Interviewer: What is the target?

Designer: It is a protein from Halobacteria that contains an ArsR-type helix-turn-helix domain, and the sequence here may be just one domain of it. Every structure and every effect on binding that we discuss is a computer prediction, with nothing measured.

Interviewer: The target sequence is: MSETDRQPTEEVRQPDPPLPEESGLTLEEYLAMQQAIGHPTRFRILRTLVANEELSAADLKTAVDVESHNFHYHLDELVDVGLVDKRQRRTADSQGFYTYYRPTAMGWGILEHGVEELMRREREFNDAYS

The starting design, an 87-residue minibinder, is: DDDDDDDDEEQFYKFIRYLYRALRRNKEILQRLLAKGPGNKKLQIAITIEIMENLLQMMITYGPEAPEYEEIKRQYYFYKALYKALQ

Computed backbone of the complex, before any changes:
Amino acid sequence: MSETDRQPTEEVRQPDPPLPEESGLTLEEYLAMQQAIGHPTRFRILRTLVANEELSAADLKTAVDVESHNFHYHLDELVDVGLVDKRQRRTADSQGFYTYYRPTAMGWGILEHGVEELMRREREFNDAYS
Amino acid sequence: DDDDDDDDEEQFYKFIRYLYRALRRNKEILQRLLAKGPGNKKLQIAITIEIMENLLQMMITYGPEAPEYEEIKRQYYFYKALYKALQ
């Protein structure tokens, strides 16, 4: 007796392309950004930067209240995916520089149109049916 | 903390390497946006500004004595002209 009724996997329906033709991001780039802000610490870092526009690492760490050795790892992950930009500025009365951070255009957009948008839509649904 | 006490030379190369990576990413995004026509002009302007800021940061980091400075400056003025054209 032979088992011949199995079908090949090529009959599986393929999804439509996930991104609009007008996107400046590849799918891989977009998903990397989403994965980065899926972590609670990195989400709080990005929110804090959006609320304050720019902060030094020291001020950001204080505002987010996270353990020192993990903070720079998380900040670097946001920088690496392009949600946060690293900058340097000359100090007022010295020849030195210090590093500060800002959200990128994608950092502003992914927060505004991602998790916070879902929360807004959930509230609207609850209000409509309560 | 130890991240503030890293070797100055090591911190320089880490930062400059980041700036080149950020610049490359932003150029790729802008090229994709421009290739799709005029539809997302606000985003084109925002990315062009980020490219200009990456280049300014490179100029600050290298300083005018570095051999890289003049090429970075040339690119800055190219994108400044693009920024004006997008207005």
């Amino acid at each position: 007796m032979s088992e011949t009724d199995r079908q090949p996997t090529e009959e599986v329906r393929q999804p439509d392309p996930p991104l609009p033709e007008e996107s400046g991001l590849t799918l891989e780039e977009y998903l990397a950004m989403q994965q980065a802000i899926g972590h609670p610490t990195r989400f709080r870092i990005l929110r804090t930067l959006v609320a304050n526009e720019e902060l030094s690492a020291a001020d950001l760490k204080t505002a987010v209240d996270v353990e020192s050795h993990n903070f720079h790892y998380h900040l670097d992950e946001l920088v690496d995916v392009g949600l946060v930009d690293k900058r340097q500025r000359r100090t007022a009365d010295s020849q030195g520089f210090y590093t500060y951070y800002r959200p990128t255009a994608m950092g502003w957009g992914i927060l505004e149109h991602g998790v916070e948008e879902l929360m807004r839509r959930e509230r609207e649904f609850n209000d409509a049916y309560s | 903390d130890d991240d503030d006490d890293d070797d100055d030379e090591e911190q320089f190369y880490k930062f400059i390497r980041y700036l080149y990576r950020a610049l490359r990413r932003n150029k790729e995004i802008l090229q994709r946006l421009l290739a799709k026509g005029p539809g997302n002009k606000k985003l084109q302007i925002a990315i062009t500004i980020e490219i200009m800021e990456n280049l300014l940061q490179m100029m600050i980091t290298y300083g005018p004595e570095a051999p890289e400075y003049e090429e970075i400056k040339r690119q800055y003025y190219f994108y400044k002209a693009l920024y004006k054209a997008l207005q």

Where does it sit?

Designer: The binder's first helix runs past a target loop, Glu21 to Thr26, the nearby Glu29, and a helix end at Val79 to Gly82. It continues to the strand from Val84 to Arg90. The binder's second helix also meets that strand, along with Phe97 and the patch from Thr104 to Met106. Each step is compared with the incumbent, the best design so far.

Interviewer: Take Leu33Gln, in the binder's first helix. Leu33 rests against the target's Gly24. What happens?

Designer: The design comes out far behind in the prediction, and no reliable bound arrangement emerges. Glycine leaves the target's backbone exposed, and leucine can cover it without needing hydrogen-bond partners. A polar amide probably suits that spot poorly.

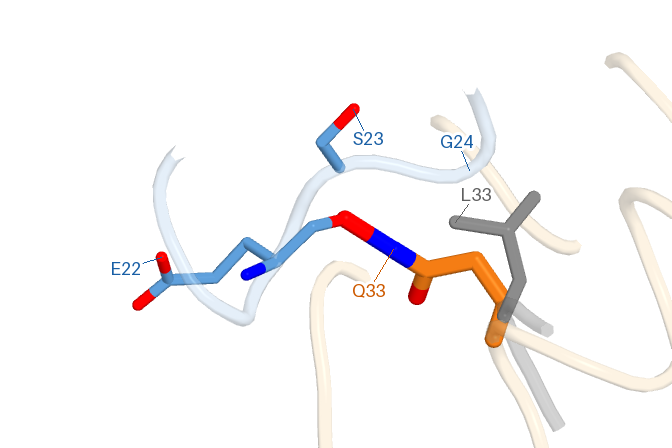
Leu33Gln beside target Glu22, Ser23 and Gly24, with the old side chain in gray, the new one in orange and target residues in blue. Each close-up shows one of several predicted models, with close polar atoms joined by dashes; some don't hold up in repeat predictions, and the text doesn't count them.

Interviewer: What about Ala46Gly, in the second helix? The alanine only grazes the target's Ala105.

Designer: The modelled interaction gets weaker. Gly46 has no lasting contact with the target. Binder Asn40 and Ile60 pick up contacts, but Leu43 leaves the target's Met106 and Arg25 leaves Gly82. Glycine tends to destabilize helices, which may unsettle this face.

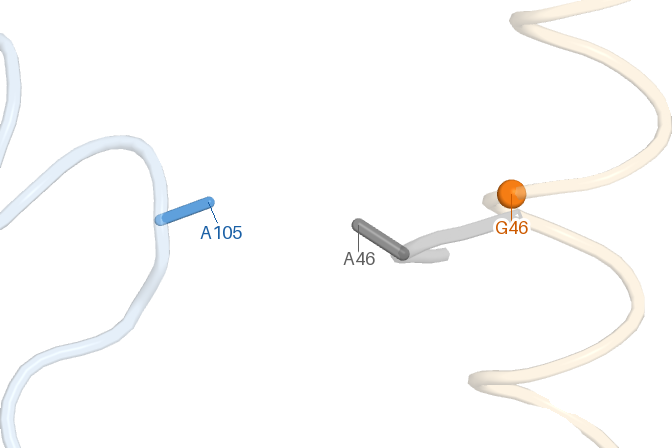
Ala46Gly, shown with target Ala105.

Interviewer: Binder Arg32, in the first helix, lies against Gly24, hydrogen-bonds to its backbone and forms a salt bridge with the target's Glu29. How does Arg32Asn fare?

Designer: It is disfavored by the calculation. Asparagine packs against Ser23 and Gly24 and hydrogen-bonds to their backbone, but the salt bridge is gone. I infer that short, neutral contacts cannot replace a long, positive side chain beside this acidic stretch.

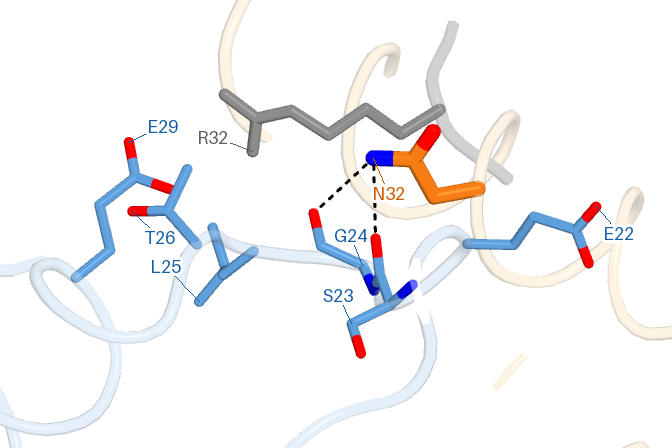
Arg32Asn with target residues Glu22 to Thr26 and Glu29.

Interviewer: And Arg32Ser, replacing the same link to Gly24 and Glu29?

Designer: That is expected to be a much weaker binder, and the model cannot place it on the target with confidence. Serine also lacks the charge and has even less reach, a plausible reason for the loss. The starting design is still the incumbent.

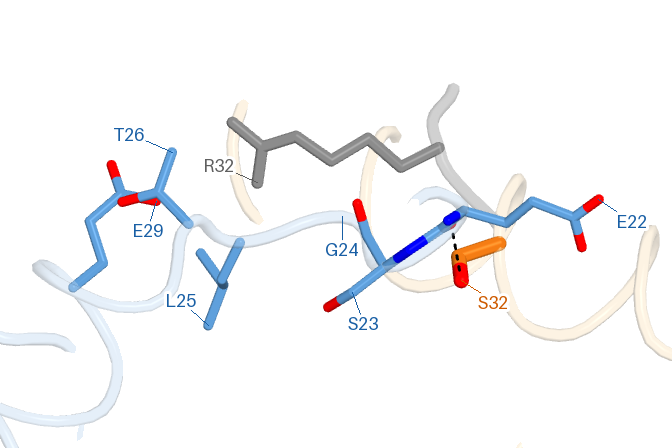
Arg32Ser next to the target's Glu22 to Thr26 loop and Glu29.

Interviewer: Earlier in that helix, Phe15 lies across the target strand at Lys86, Arg87 and Gln88. What does Phe15Tyr do?

Designer: The prediction hardly moves, so phenylalanine stays. Tyrosine packs against Arg87 and Gln88 and adds a hydrogen bond to the Gln88 backbone. However, the binder's Gln57 loses its own bond to that backbone, so the gain may be merely an exchange.

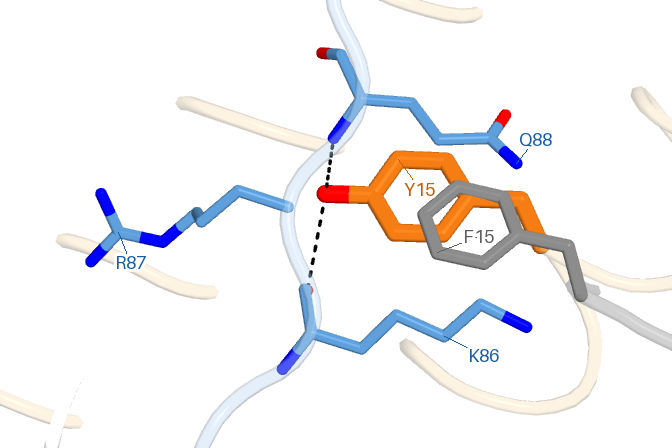
Phe15Tyr with target Lys86, Arg87 and Gln88.

Interviewer: In the second helix, Ile60 touches the target's Phe97. How about Ile60Leu?

Designer: This one comes out ahead in the prediction, and Leu60 is carried forward. The contacts don't explain it: leucine only brushes Gln88 and Arg90, and binder Lys36 lets go of Glu21. Leucine generally suits a helix better than the beta-branched isoleucine, which might contribute.

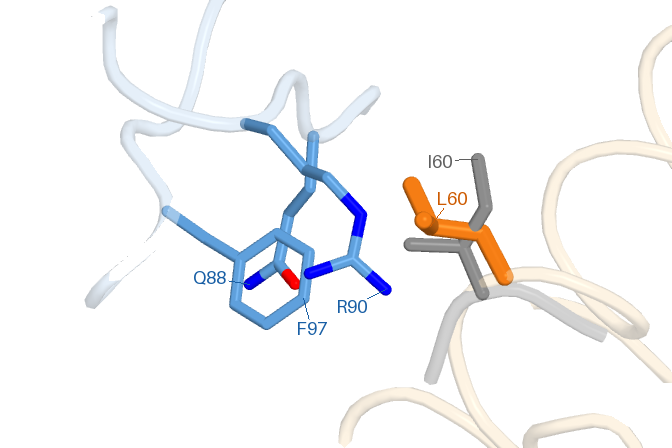
Ile60Leu among target Gln88, Arg90 and Phe97.

Interviewer: Binder Asn54, also in the second helix, makes no consistent contact with the target. What follows from Asn54Phe?

Designer: It is predicted to diminish binding sharply, leaving no trustworthy model of the complex. The position is near the target's charged Asp85 and Arg87, where a bulky, nonpolar ring may be hard to accommodate.

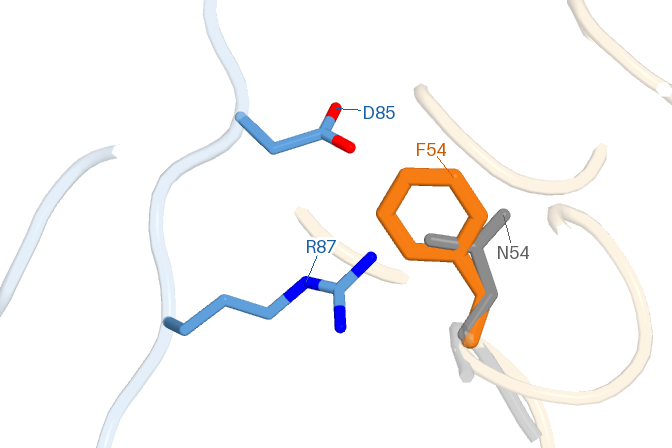
Asn54Phe near target Asp85 and Arg87.

Interviewer: Leu43, in the same helix, sits against the target's Met106. What is the result of Leu43Met?

Designer: The calculation has no real preference, and the incumbent stands. Methionine keeps the Met106 contact, and binder Lys36 returns to Glu21. One flexible hydrophobic side chain seems to serve about as well as the other.

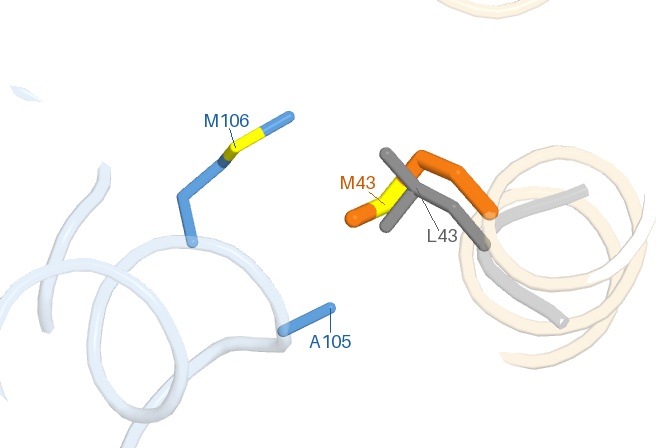
Leu43Met with target Ala105 and Met106.

Interviewer: The binder's Glu28, in the first helix, is close to the target's Glu29, and both are negative. Does Glu28Asp change anything?

Designer: Predicted binding stays about level, so it is not kept. The shorter aspartate withdraws from Glu29, and Lys36 again picks up Glu21. The repulsion is perhaps mild, since surface carboxylates can be screened by water and by nearby positive groups such as Arg32.

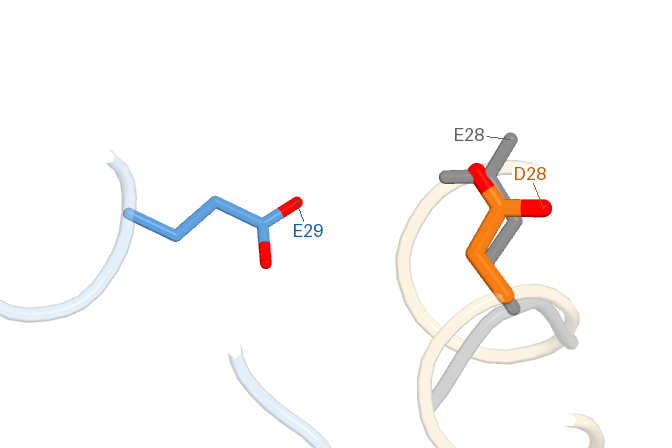
Glu28Asp opposite target Glu29.

Interviewer: In that helix, Arg25 hydrogen-bonds to the backbone of the target's Asp80 and packs against Gly82. What about Arg25Trp?

Designer: The modelled interaction gets far weaker, with no dependable placement of the binder. Backbone carbonyls at the end of a helix make good partners for arginine's positive tip. A broad, rigid tryptophan probably cannot reach them in the same way and may crowd the site.

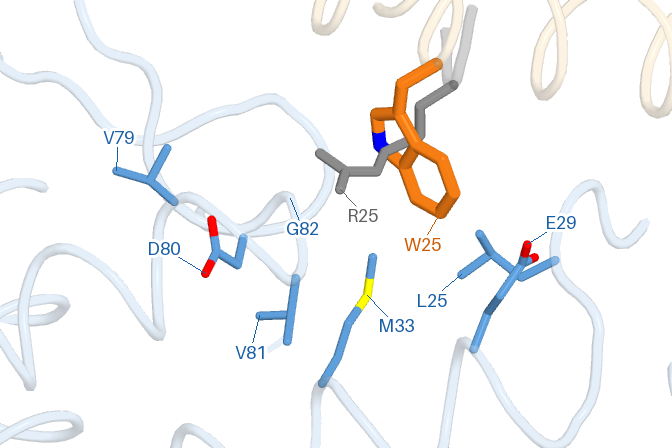
Arg25Trp with target Leu25, Glu29, Met33 and Val79 to Gly82.

Interviewer: Back at binder Phe15, whose ring covers Lys86 to Gln88, how does Phe15Arg compare?

Designer: It is favored by the calculation, and Arg15 joins Leu60 in the incumbent. Arginine hydrogen-bonds to the Lys86 backbone and packs against Gln88. Binder Leu60 settles onto Gln88 too, and an unfavorable approach of binder Glu50 to Asp85 disappears. Despite the positive target residues nearby, arginine can seemingly bond to the strand without displacing Gln57 as tyrosine does.

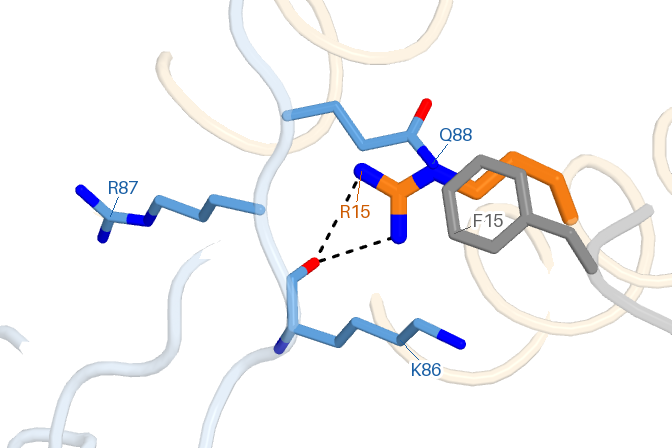
Phe15Arg along target Lys86, Arg87 and Gln88.

Interviewer: In this incumbent, Asn54 lightly touches the target's Asp85. What does Asn54Phe give here?

Designer: The design falls far behind in the prediction. This time the contacts can be read: the ring presses on Asp85, binder Tyr18 loses its hydrogen bond to that aspartate, and Glu50 comes close to it again. Covering a carboxylate with a nonpolar group while removing its partner is likely costly, which could also account for the earlier result.

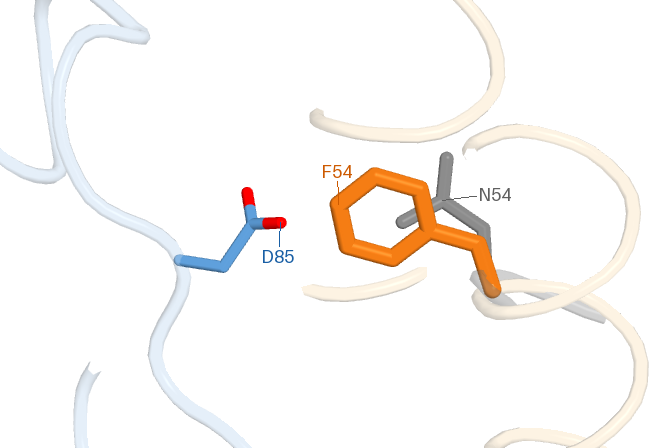
Asn54Phe beside target Asp85.

Interviewer: And Ala46Met, where the binder's alanine just reaches the target's Ala105?

Designer: It is expected to be a weaker binder. Methionine does pack against Ala105, and no other contacts change, so they offer no clear explanation. Since glycine also trails, I suspect alanine offers a useful combination of small size and helix stability.

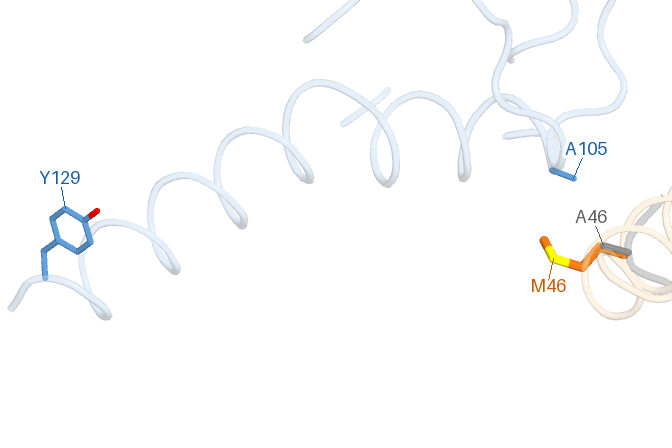
Ala46Met with target Ala105 and Tyr129.

Interviewer: What of Leu43Ile, at the binder's contact with Met106?

Designer: It runs about even with the incumbent in the prediction, and leucine remains. Isoleucine has no persistent target contact, and binder Arg25 slips off Val81. Together with the methionine result, this suggests the Met106 contact contributes little.

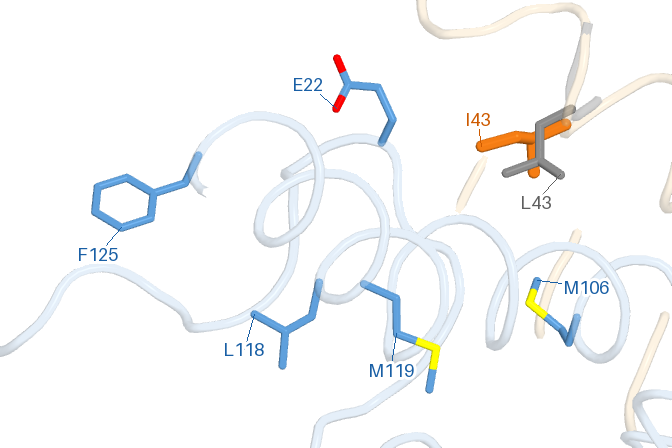
Leu43Ile with target Glu22, Met106, Leu118, Met119 and Phe125.

Interviewer: Binder Glu50, in the second helix, packs against Thr104 and Ala105 and hydrogen-bonds to the Ala105 backbone. What does Glu50Asp do?

Designer: The substitution is predicted to boost binding and enters the incumbent. Aspartate keeps the backbone hydrogen bond while giving up the packing, and binder Ile47 now meets Ala105. The shorter side chain may let the helix sit closer, with less flexibility to lose on forming the bond.

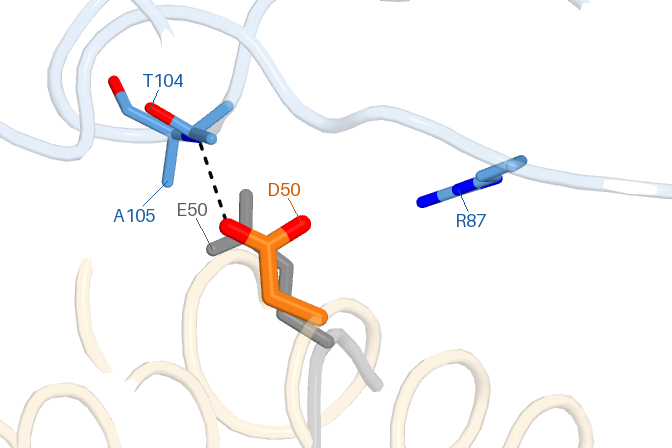
Glu50Asp with target Arg87, Thr104 and Ala105.

Interviewer: Binder Arg32 still contacts Gly24 and pairs with Glu29. How does Arg32Ser do in this background?

Designer: The calculation disfavors it, though by less than before. Serine hydrogen-bonds to the Glu22 backbone, but the salt bridge is lost and the first helix's contacts rearrange. Binder Arg25 trades Val81 and Gly82 for Leu25, and Ile29 trades Gly24 for Met106. Arginine may therefore help hold that helix in register.

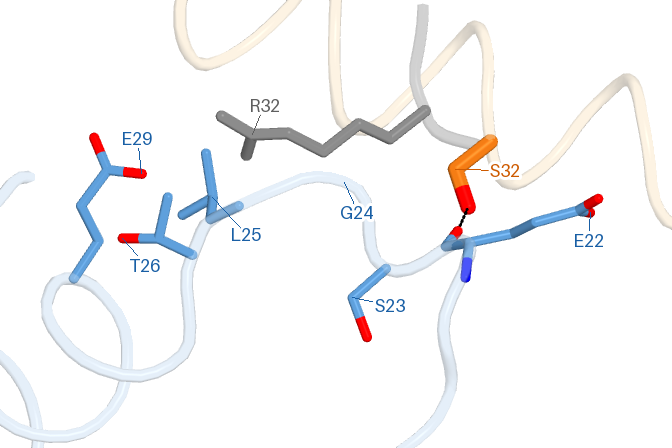
Arg32Ser with target Glu22, Ser23, Gly24, Leu25, Thr26 and Glu29.

Interviewer: Which design is best overall?

Designer: The one carrying Phe15Arg/Glu50Asp/Ile60Leu. It comes out far ahead of the start in the prediction, with a confidently modelled interface.

Its sequence is: DDDDDDDDEEQFYKRIRYLYRALRRNKEILQRLLAKGPGNKKLQIAITIDIMENLLQMMLTYGPEAPEYEEIKRQYYFYKALYKALQ

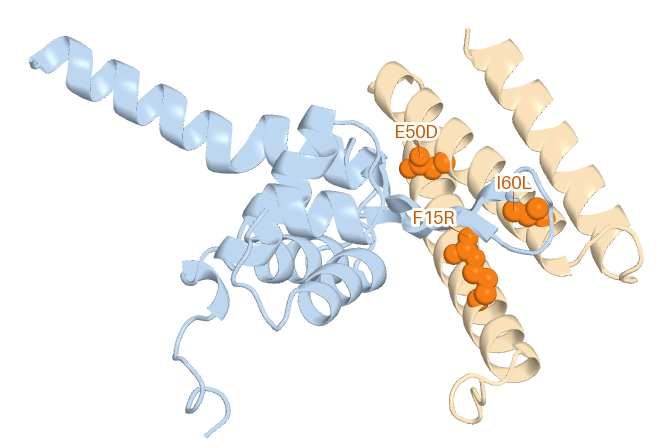
The whole final complex, with the target in pale blue, the binder in pale orange and the side chains that differ from the start as orange spheres.

Interviewer: So what does this target want from a binder?

Designer: The predictions favor side chains that hydrogen-bond to its exposed backbone. On the binder's first helix, that means Arg15 at the target's Lys86, Arg25 at Asp80, and Arg32 at Gly24, where it also pairs with Glu29. Nonpolar Leu33 covers the loop. Tyr18 bonds to Asp85 and Lys86, and Ile29 packs against Gly24 and Leu25, though neither is varied here.

On the second helix, they favor a small alanine at 46, a short aspartate at 50 for the Ala105 backbone, and leucine at 60, which ends up against Gln88, Arg89 and Phe97. Binder Glu53 and Gln57, also untested, hold Arg87 and Gln88. Positions 28 and 43 tolerate the conservative substitutions tried.

The calculations argue against large aromatic rings at 25 and 54, short neutral residues at 32, glutamine at 33, and glycine or methionine at 46. Added contact alone does not bring stronger predicted binding, especially when it displaces an existing hydrogen bond.